Interviewer: What chemical problem does this site on archease, an archaeal protein, pose for a minibinder?

Designer: It mixes acidic side chains with nonpolar and aromatic ones. A binder has to cover the greasy parts while compensating any charged groups it takes out of water.

Interviewer: The target sequence is: MTRFEFFDHTADIGIIAYGRSLEEAFESAALAVFEVMTDTSKIEYKVEVEIEEIGSDLENLLYRWIESLLVYYDSDLLLFGKFKVSIDLNNMTLKGKAYGEKFNPEKHERRTVVKAMTYHEMLISQNDGTYILRFVVDI

The 90-residue starting binder is: VSEAQLARRRRIARAVYGLLYAVQRLAAAGEVGAALALVRLVREILEAMRARATDEDSIAFYNRLLDRVDRAEEKVYERRREMERERRGR

Backbone model:
């Protein structure tokens, strides 16, 4: 199963992320964001970070999920390559774990820095048992 | 760098992200002047915090946030240009 695709959006990058569950789609979305910045296959899982978010709705929950990961990049200089997400739709809460390591310029490719998660063109849908997350990030 | 410093950086980054979200919302609403005023205030605050930083890692952290501020301001100018084109095309 393809986990994500990129699409052109003027000076920014569009992402379409897929999962067989909503949790998998959120994991795929996070992976796509870091794939914009680097080759995620070169990220070793040396550290684990726990993230808990509460959203006002599912779109806000996705927004907060991605934003929390970017905060760790800014504060801790962490790159993540693996994710585990649990979502409680009744409470609109997310519990996530992200796995990675500190950015190392000798090891990690410098592609493009993701500067912001956005609501622009955000769409969360399900088609034929597959969850689809479409969104745009600023670069 | 200490865990306490990392926790502080995370709080600062979250606050900056929230302020830049407000900049984007003002610009989307057509309030370009207010959006520019806010983003420039955020820049001034971060520059002041960077000037007080005494270690290379903290300076680099503020530089990363300032890059986001720069991008946010660019998006406000893009919005202004879009609005100018809409007025001329009418």
């Amino acid at each position: 199963m393809t986990r994500f695709e990129f699409f052109d959006h003027t000076a920014d990058i569009g992402i379409i992320a897929y999962g067989r569950s909503l949790e998998e789609a959120f994991e795929s979305a996070a992976l796509a964001v870091f794939e914009v910045m680097t080759d995620t296959s070169k990220i070793e899982y040396k550290v684990e970070v726990e993230i808990e978010e509460i959203g006002s709705d599912l779109e806000n929950l996705l927004y907060r999920w991605i934003e929390s990961l970017l905060v760790y990049y800014d504060s801790d200089l962490l790159l993540f390559g693996k994710f585990k997400v649990s979502i409680d739709l009744n409470n609109m809460t997310l519990k996530g774990k992200a796995y990675g390591e500190k950015f190392n310029p000798e090891k990690h490719e410098r592609r493009t820095v993701v500067k912001a998660m956005t609501y622009h063109e955000m769409l969360i849908s399900q088609n034929d048992g597959t969850y689809i997350l479409r969104f745009v990030v600023d670069i | 760098v200490s865990e306490a410093q990392l926790a502080r950086r995370r709080r600062i980054a979250r606050a900056v992200y929230g302020l830049l979200y407000a900049v984007q919302r003002l610009a989307a609403a057509g309030e370009v002047g207010a959006a520019l005023a806010l983003v420039r205030l955020v820049r001034e605050i971060l520059e002041a915090m960077r000037a007080r930083a005494t270690d290379e890692d903290s300076i680099a952290f503020y530089n990363r946030l300032l890059d986001r501020v720069d991008r946010a301001e660019e998006k406000v100018y893009e919005r202004r240009r879009e609005m100018e084109r809409e007025r001329r095309g009418r």

What kind of evidence do we have?

Designer: All structures and outcomes here are computed predictions, with no binding measurements behind them.

Interviewer: The first trial puts methionine in place of Ala13, which rests on the target's Val71 from the binder's first helix. What happens?

Designer: The design is predicted to bind far more weakly, so alanine stays. The methionine cannot be placed reliably; perhaps there is too little room for it.

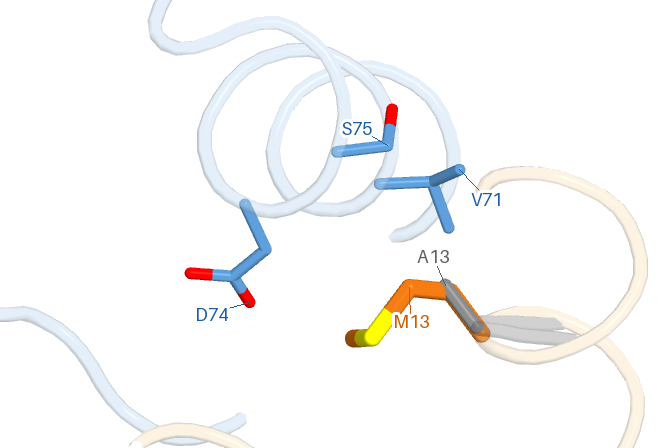
Methionine in place of Ala13, with the old side chain gray, the new one orange and target Val71, Asp74 and Ser75 blue. Each close-up shows one of several predicted models, with close polar atoms joined by dashes; some don't hold up in repeat predictions, and the text doesn't count them.

Interviewer: And aspartate in place of Arg68, in the third helix? The arginine forms a salt bridge with target Asp74, touches Lys115 and hydrogen-bonds to Val114's backbone.

Designer: It underperforms heavily in silico and is dropped. Aspartate still touches target Lys115 but loses the polar links and puts negative charge beside Asp74, probably repelling it.

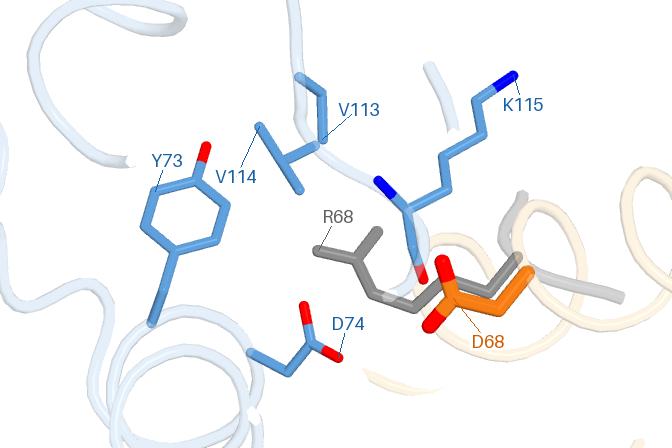
Aspartate in place of Arg68, near target Asp74, Val114 and Lys115.

Interviewer: What about glutamate in place of Arg10? This first-helix arginine lies against target Val71, Tyr72 and Ser75 and pairs with Asp76.

Designer: The predicted effect is strongly negative, so the starting design stands. Glutamate leaves target Val71 and brings like charge near Asp76. That likely outweighs gains elsewhere, including a salt bridge from binder Arg14 to target Glu53.

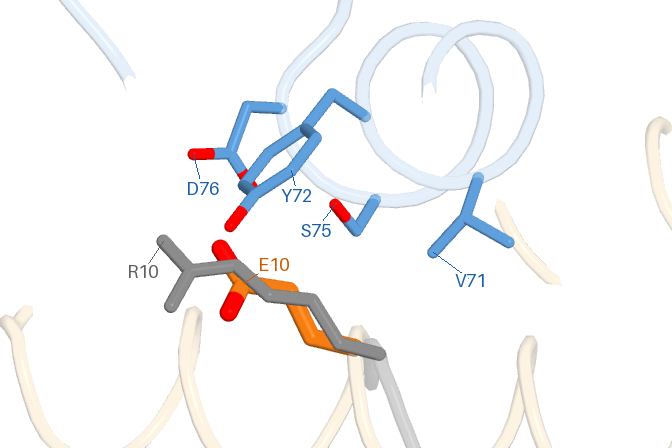
Glutamate in place of Arg10, near target Val71, Tyr72, Ser75 and Asp76.

Interviewer: Next come tyrosine in place of Phe61, which covers target Asp74 and Ser75 from the third helix, and histidine in place of Arg68, Asp74's salt-bridge partner.

Designer: Predicted binding hardly moves, and neither is kept. Tyrosine covers the same residues, while histidine hydrogen-bonds to target Asp74 and Lys115's backbone. In this pairing, a hydrogen bond seems able to stand in for the salt bridge.

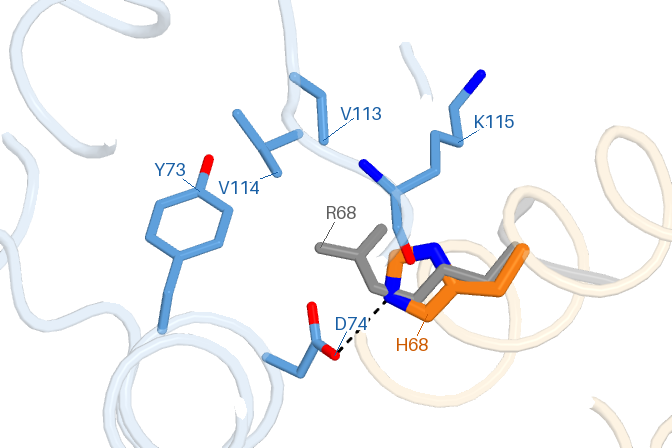
Histidine in place of Arg68, near target Asp74, Val114 and Lys115.

Interviewer: In the first helix, what of histidine in place of Leu6, which touches target Asp76, with arginine in place of Tyr21, which meets target Tyr63 and Tyr119?

Designer: The pair ties in silico and is set aside. Histidine keeps target Asp76 and hydrogen-bonds to Ser75's backbone. Arginine keeps target Tyr63 but exchanges Tyr119 for a salt bridge with Glu67, possibly an even trade.

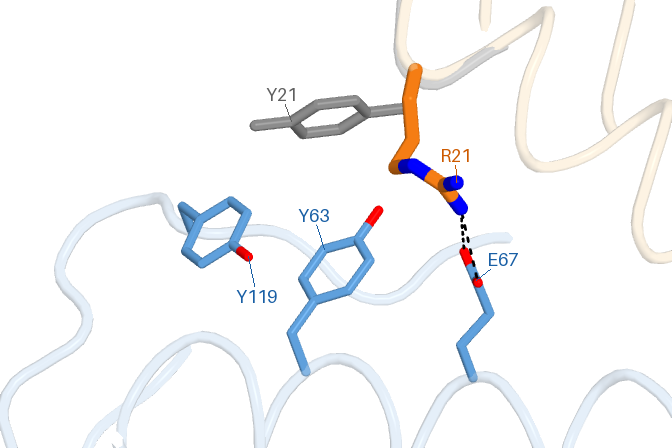
Arginine in place of Tyr21, near target Tyr63, Glu67 and Tyr119.

Interviewer: How about phenylalanine in place of Arg14, a first-helix neighbour of target Val71?

Designer: The predicted effect is neutral, so arginine remains. The ring lies on target Ser68 and Val71, and binder Asp67 pairs with target Lys115, but binder Arg10 slips off Val71. These changes may cancel.

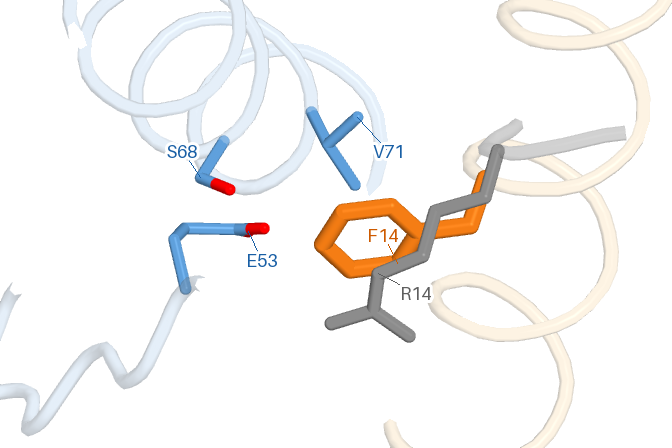
Phenylalanine in place of Arg14, near target Glu53, Ser68 and Val71.

Interviewer: Now take phenylalanine in place of Tyr21, beside target Tyr63 and Tyr119, with lysine in place of Arg71. That third-helix arginine pairs with target Asp12, touches Lys115 and hydrogen-bonds to Ile139's backbone.

Designer: This version is predicted to bind more tightly and becomes the best design so far, carrying both swaps forward. Phenylalanine keeps the aromatic contacts. Lysine holds target Lys115 and Ile139, gives up Asp12 and meets Asp138, while binder Arg68 loses some contact. The contacts don't clearly explain the gain, and neither swap can be credited alone.

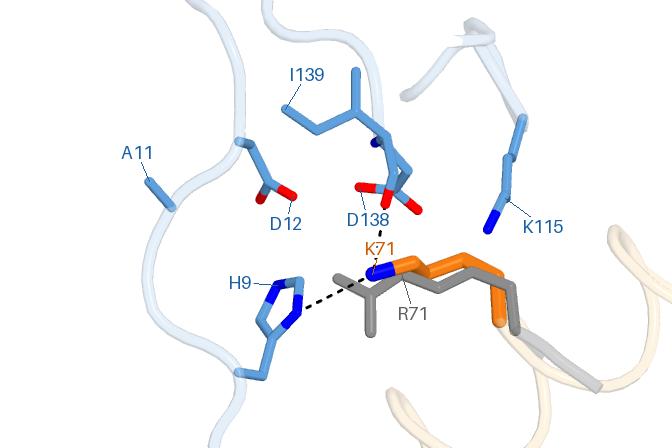
Lysine in place of Arg71, near target Asp12, Lys115, Asp138 and Ile139.

Interviewer: What follows from lysine in place of Arg9 and lysine in place of Arg64? The former touches target Ser75 from the first helix; the latter, in the third, lies on target Asp74 and Leu77 and hydrogen-bonds to Asp74's backbone.

Designer: Together they underperform in silico, so both arginines stay. The lysines keep those contacts except target Leu77, but binder Tyr17 and Leu65 stop packing against target Asp74. Looser packing there may be the cost, though neither swap is isolated.

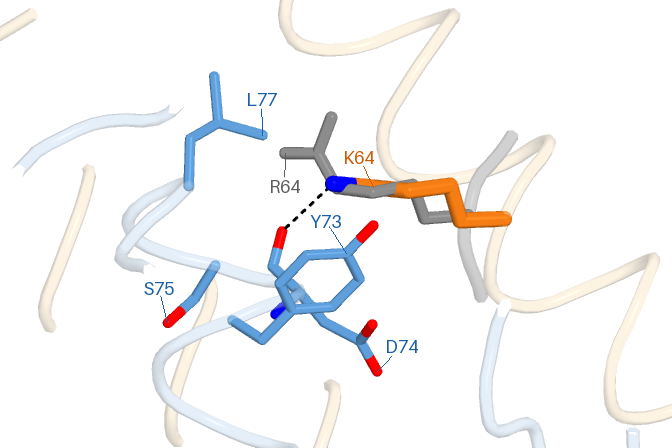
Lysine in place of Arg64, near target Asp74 and Leu77.

Interviewer: Consider leucine in place of Ala34, in the second helix with no lasting target contact, plus glycine in place of Glu74, which touches target His9 from the third.

Designer: They match the best design so far in silico and are not adopted. Neither new residue settles against the target, suggesting that this contact with His9 is dispensable.

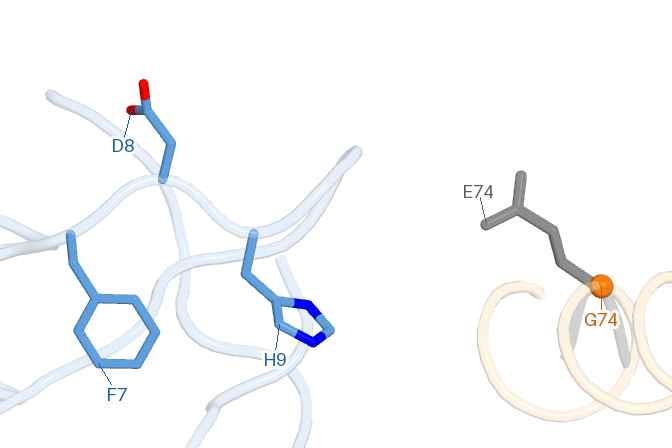
Glycine in place of Glu74, near target Phe7, Asp8 and His9.

Interviewer: And valine in place of Glu74 with aspartate in place of Glu78? Both third-helix glutamates touch target His9.

Designer: There is no clear predicted change, and the glutamates remain. Both replacements lose target His9, while binder Lys71 pairs with target Asp12. Either His9 contributes little or that salt bridge compensates.

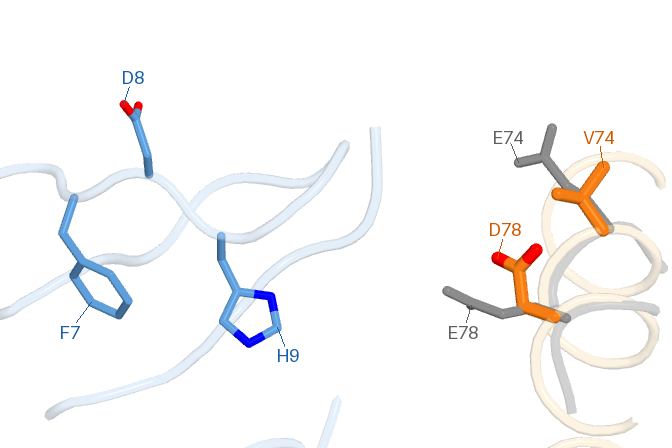
Valine in place of Glu74 and aspartate in place of Glu78, near target Phe7, Asp8 and His9.

Interviewer: What does histidine in place of Phe21 do, where the ring meets target Tyr63 and Tyr119?

Designer: It is predicted to bind about as tightly, so phenylalanine stays. Histidine leaves target Tyr119 but hydrogen-bonds to Tyr63 and Glu67. Polar contacts apparently can replace some aromatic packing here.

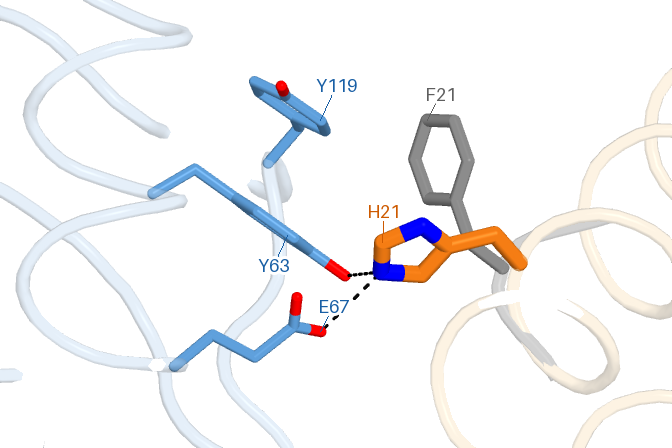
Histidine in place of Phe21, near target Tyr63, Glu67 and Tyr119.

Interviewer: Then arginine in place of Lys75, which bridges from the third helix to target Asp12 and Asp138?

Designer: The modelled result is level, and lysine is retained. Arginine forms the same salt bridges, so charge probably matters more than shape.

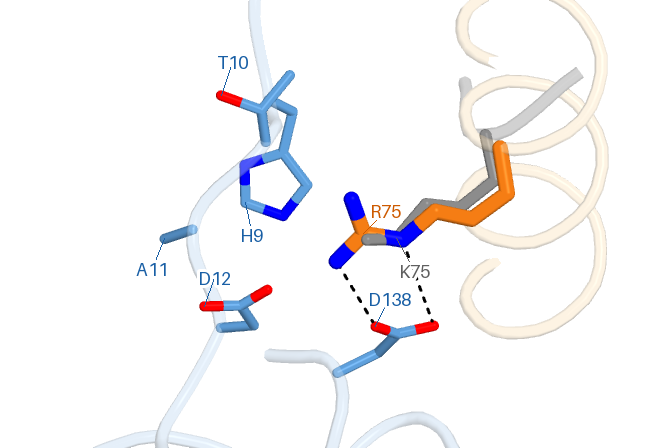
Arginine in place of Lys75, near target Asp12 and Asp138.

Interviewer: How does glutamine in place of Arg9 fare, against target Ser75?

Designer: It makes little predicted difference and is not kept. Glutamine still touches that serine and hydrogen-bonds to its backbone, suggesting that this position needs no charge.

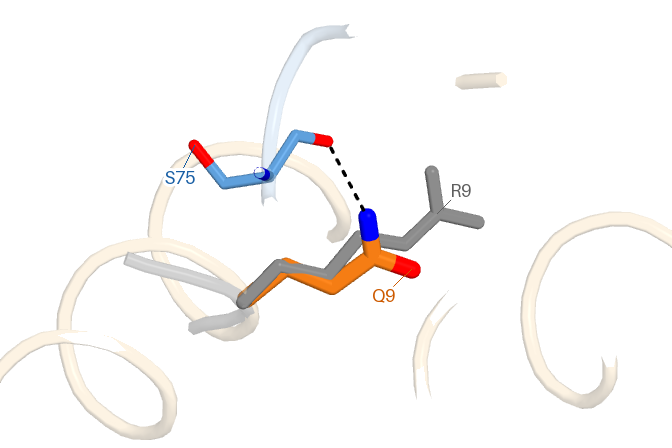
Glutamine in place of Arg9, near target Ser75.

Interviewer: And asparagine in place of Glu78, which touches target His9?

Designer: That is a draw in silico, leaving glutamate in place. Asparagine finds no stable partner, and binder Lys75 loses its bridge to target Asp12. Neither contact seems essential.

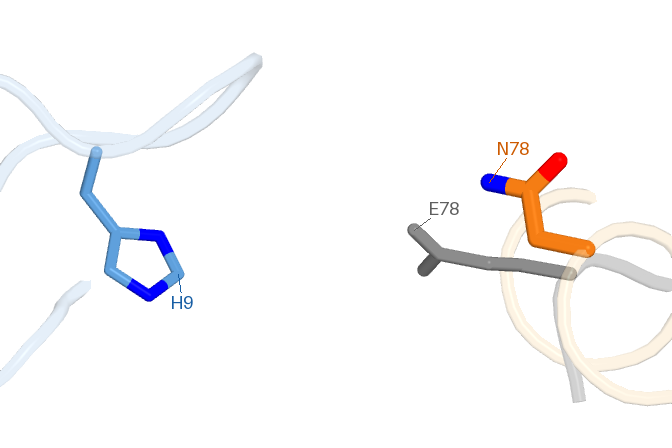
Asparagine in place of Glu78, near target His9.

Interviewer: In the third helix, what about methionine in place of Leu65, against target Asp74, plus tyrosine in place of the binder's Glu74, against target His9?

Designer: Predicted binding holds steady, and neither goes forward. Methionine covers target Asp74, plausibly doing leucine's job, while tyrosine has no consistent contact with the target.

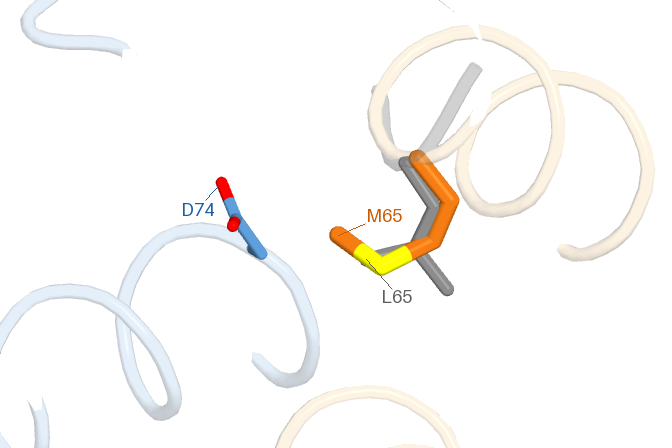
Methionine in place of Leu65, near target Asp74.

Interviewer: Take lysine in place of Phe61, which covers target Asp74 and Ser75, with asparagine in place of Lys71, which touches target Lys115 and Asp138 and hydrogen-bonds to Ile139's backbone.

Designer: The predicted effect is negligible, so the best design so far stands. The new lysine touches only target Ser75. Asparagine keeps its predecessor's packing and moves the hydrogen bond to target Asp138. A salt bridge from binder Asp67 to target Lys115 may help offset lost packing.

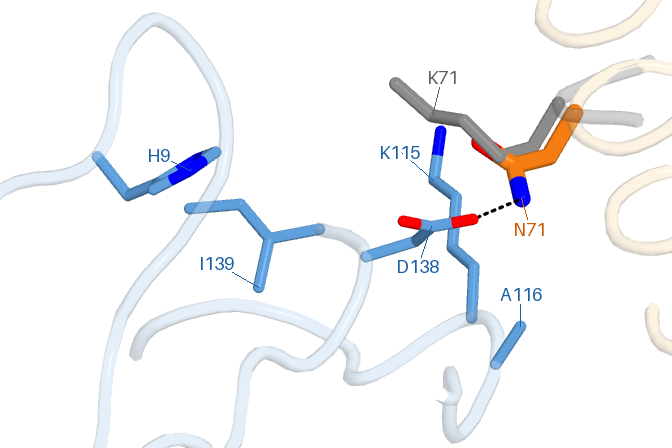
Asparagine in place of Lys71, near target Lys115, Asp138 and Ile139.

Interviewer: What about histidine in place of Tyr17? This first-helix ring lies across target Glu67, Leu70 and Val71, and both touches and hydrogen-bonds to Asp74.

Designer: It outperforms the best design so far in silico and is kept. Histidine preserves the hydrogen bond and the packing on target Glu67, Leu70 and Val71. Binder Arg14 now pairs with target Glu53, and binder Gln24 reaches target Thr118 and Met117's backbone. The smaller ring may let the helix settle into these contacts.

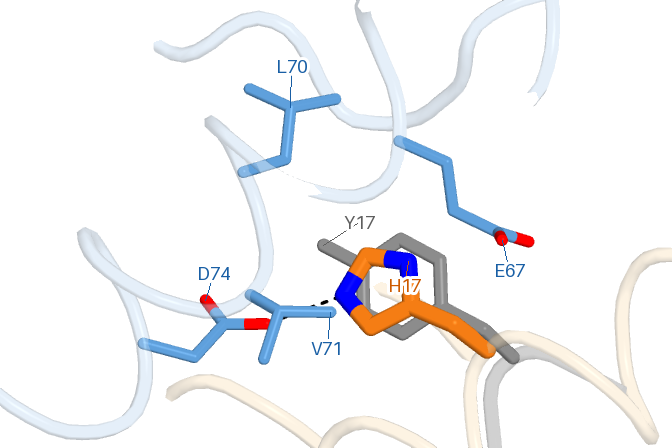
Histidine in place of Tyr17, near target Glu67, Leu70, Val71 and Asp74.

Interviewer: Which design is best overall?

Designer: The one with histidine in place of Tyr17, phenylalanine in place of Tyr21 and lysine in place of Arg71, which is predicted to bind more tightly than the start and has a confidently modelled interface.

Its sequence is: VSEAQLARRRRIARAVHGLLFAVQRLAAAGEVGAALALVRLVREILEAMRARATDEDSIAFYNRLLDRVDKAEEKVYERRREMERERRGR

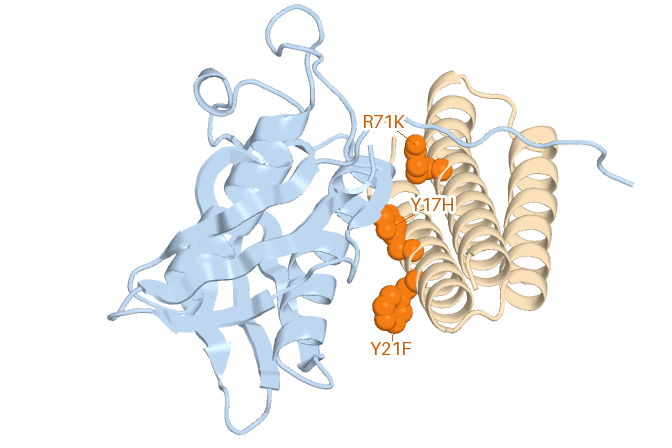
The whole final complex, with the target pale blue, the binder pale orange and side chains that differ from the start as orange spheres.

Interviewer: So what does this target want from a binder?

Designer: The predictions favor an interface carried by the first and third helices. On the first, they favor arginine at 10 facing target Asp76, a small residue at 13, and a compact hydrogen-bonding ring at 17 reaching target Asp74. Phenylalanine at 21 suits target Tyr63 and Tyr119, though histidine does about as well.

On the third helix, they favor surrounding target Asp74 with packing from positions 61, 64 and 65 and a positive or hydrogen-bonding partner at 68. Lysines at 71 and 75 suit the acidic patch at target Asp12 and Asp138, with arginine also serving at 75. Binder positions 74 and 78 appear permissive.

They argue against methionine's bulk at 13, against lysines at 9 and 64 together, and against acidic side chains at 10 or 68, where they would face the target's own aspartates.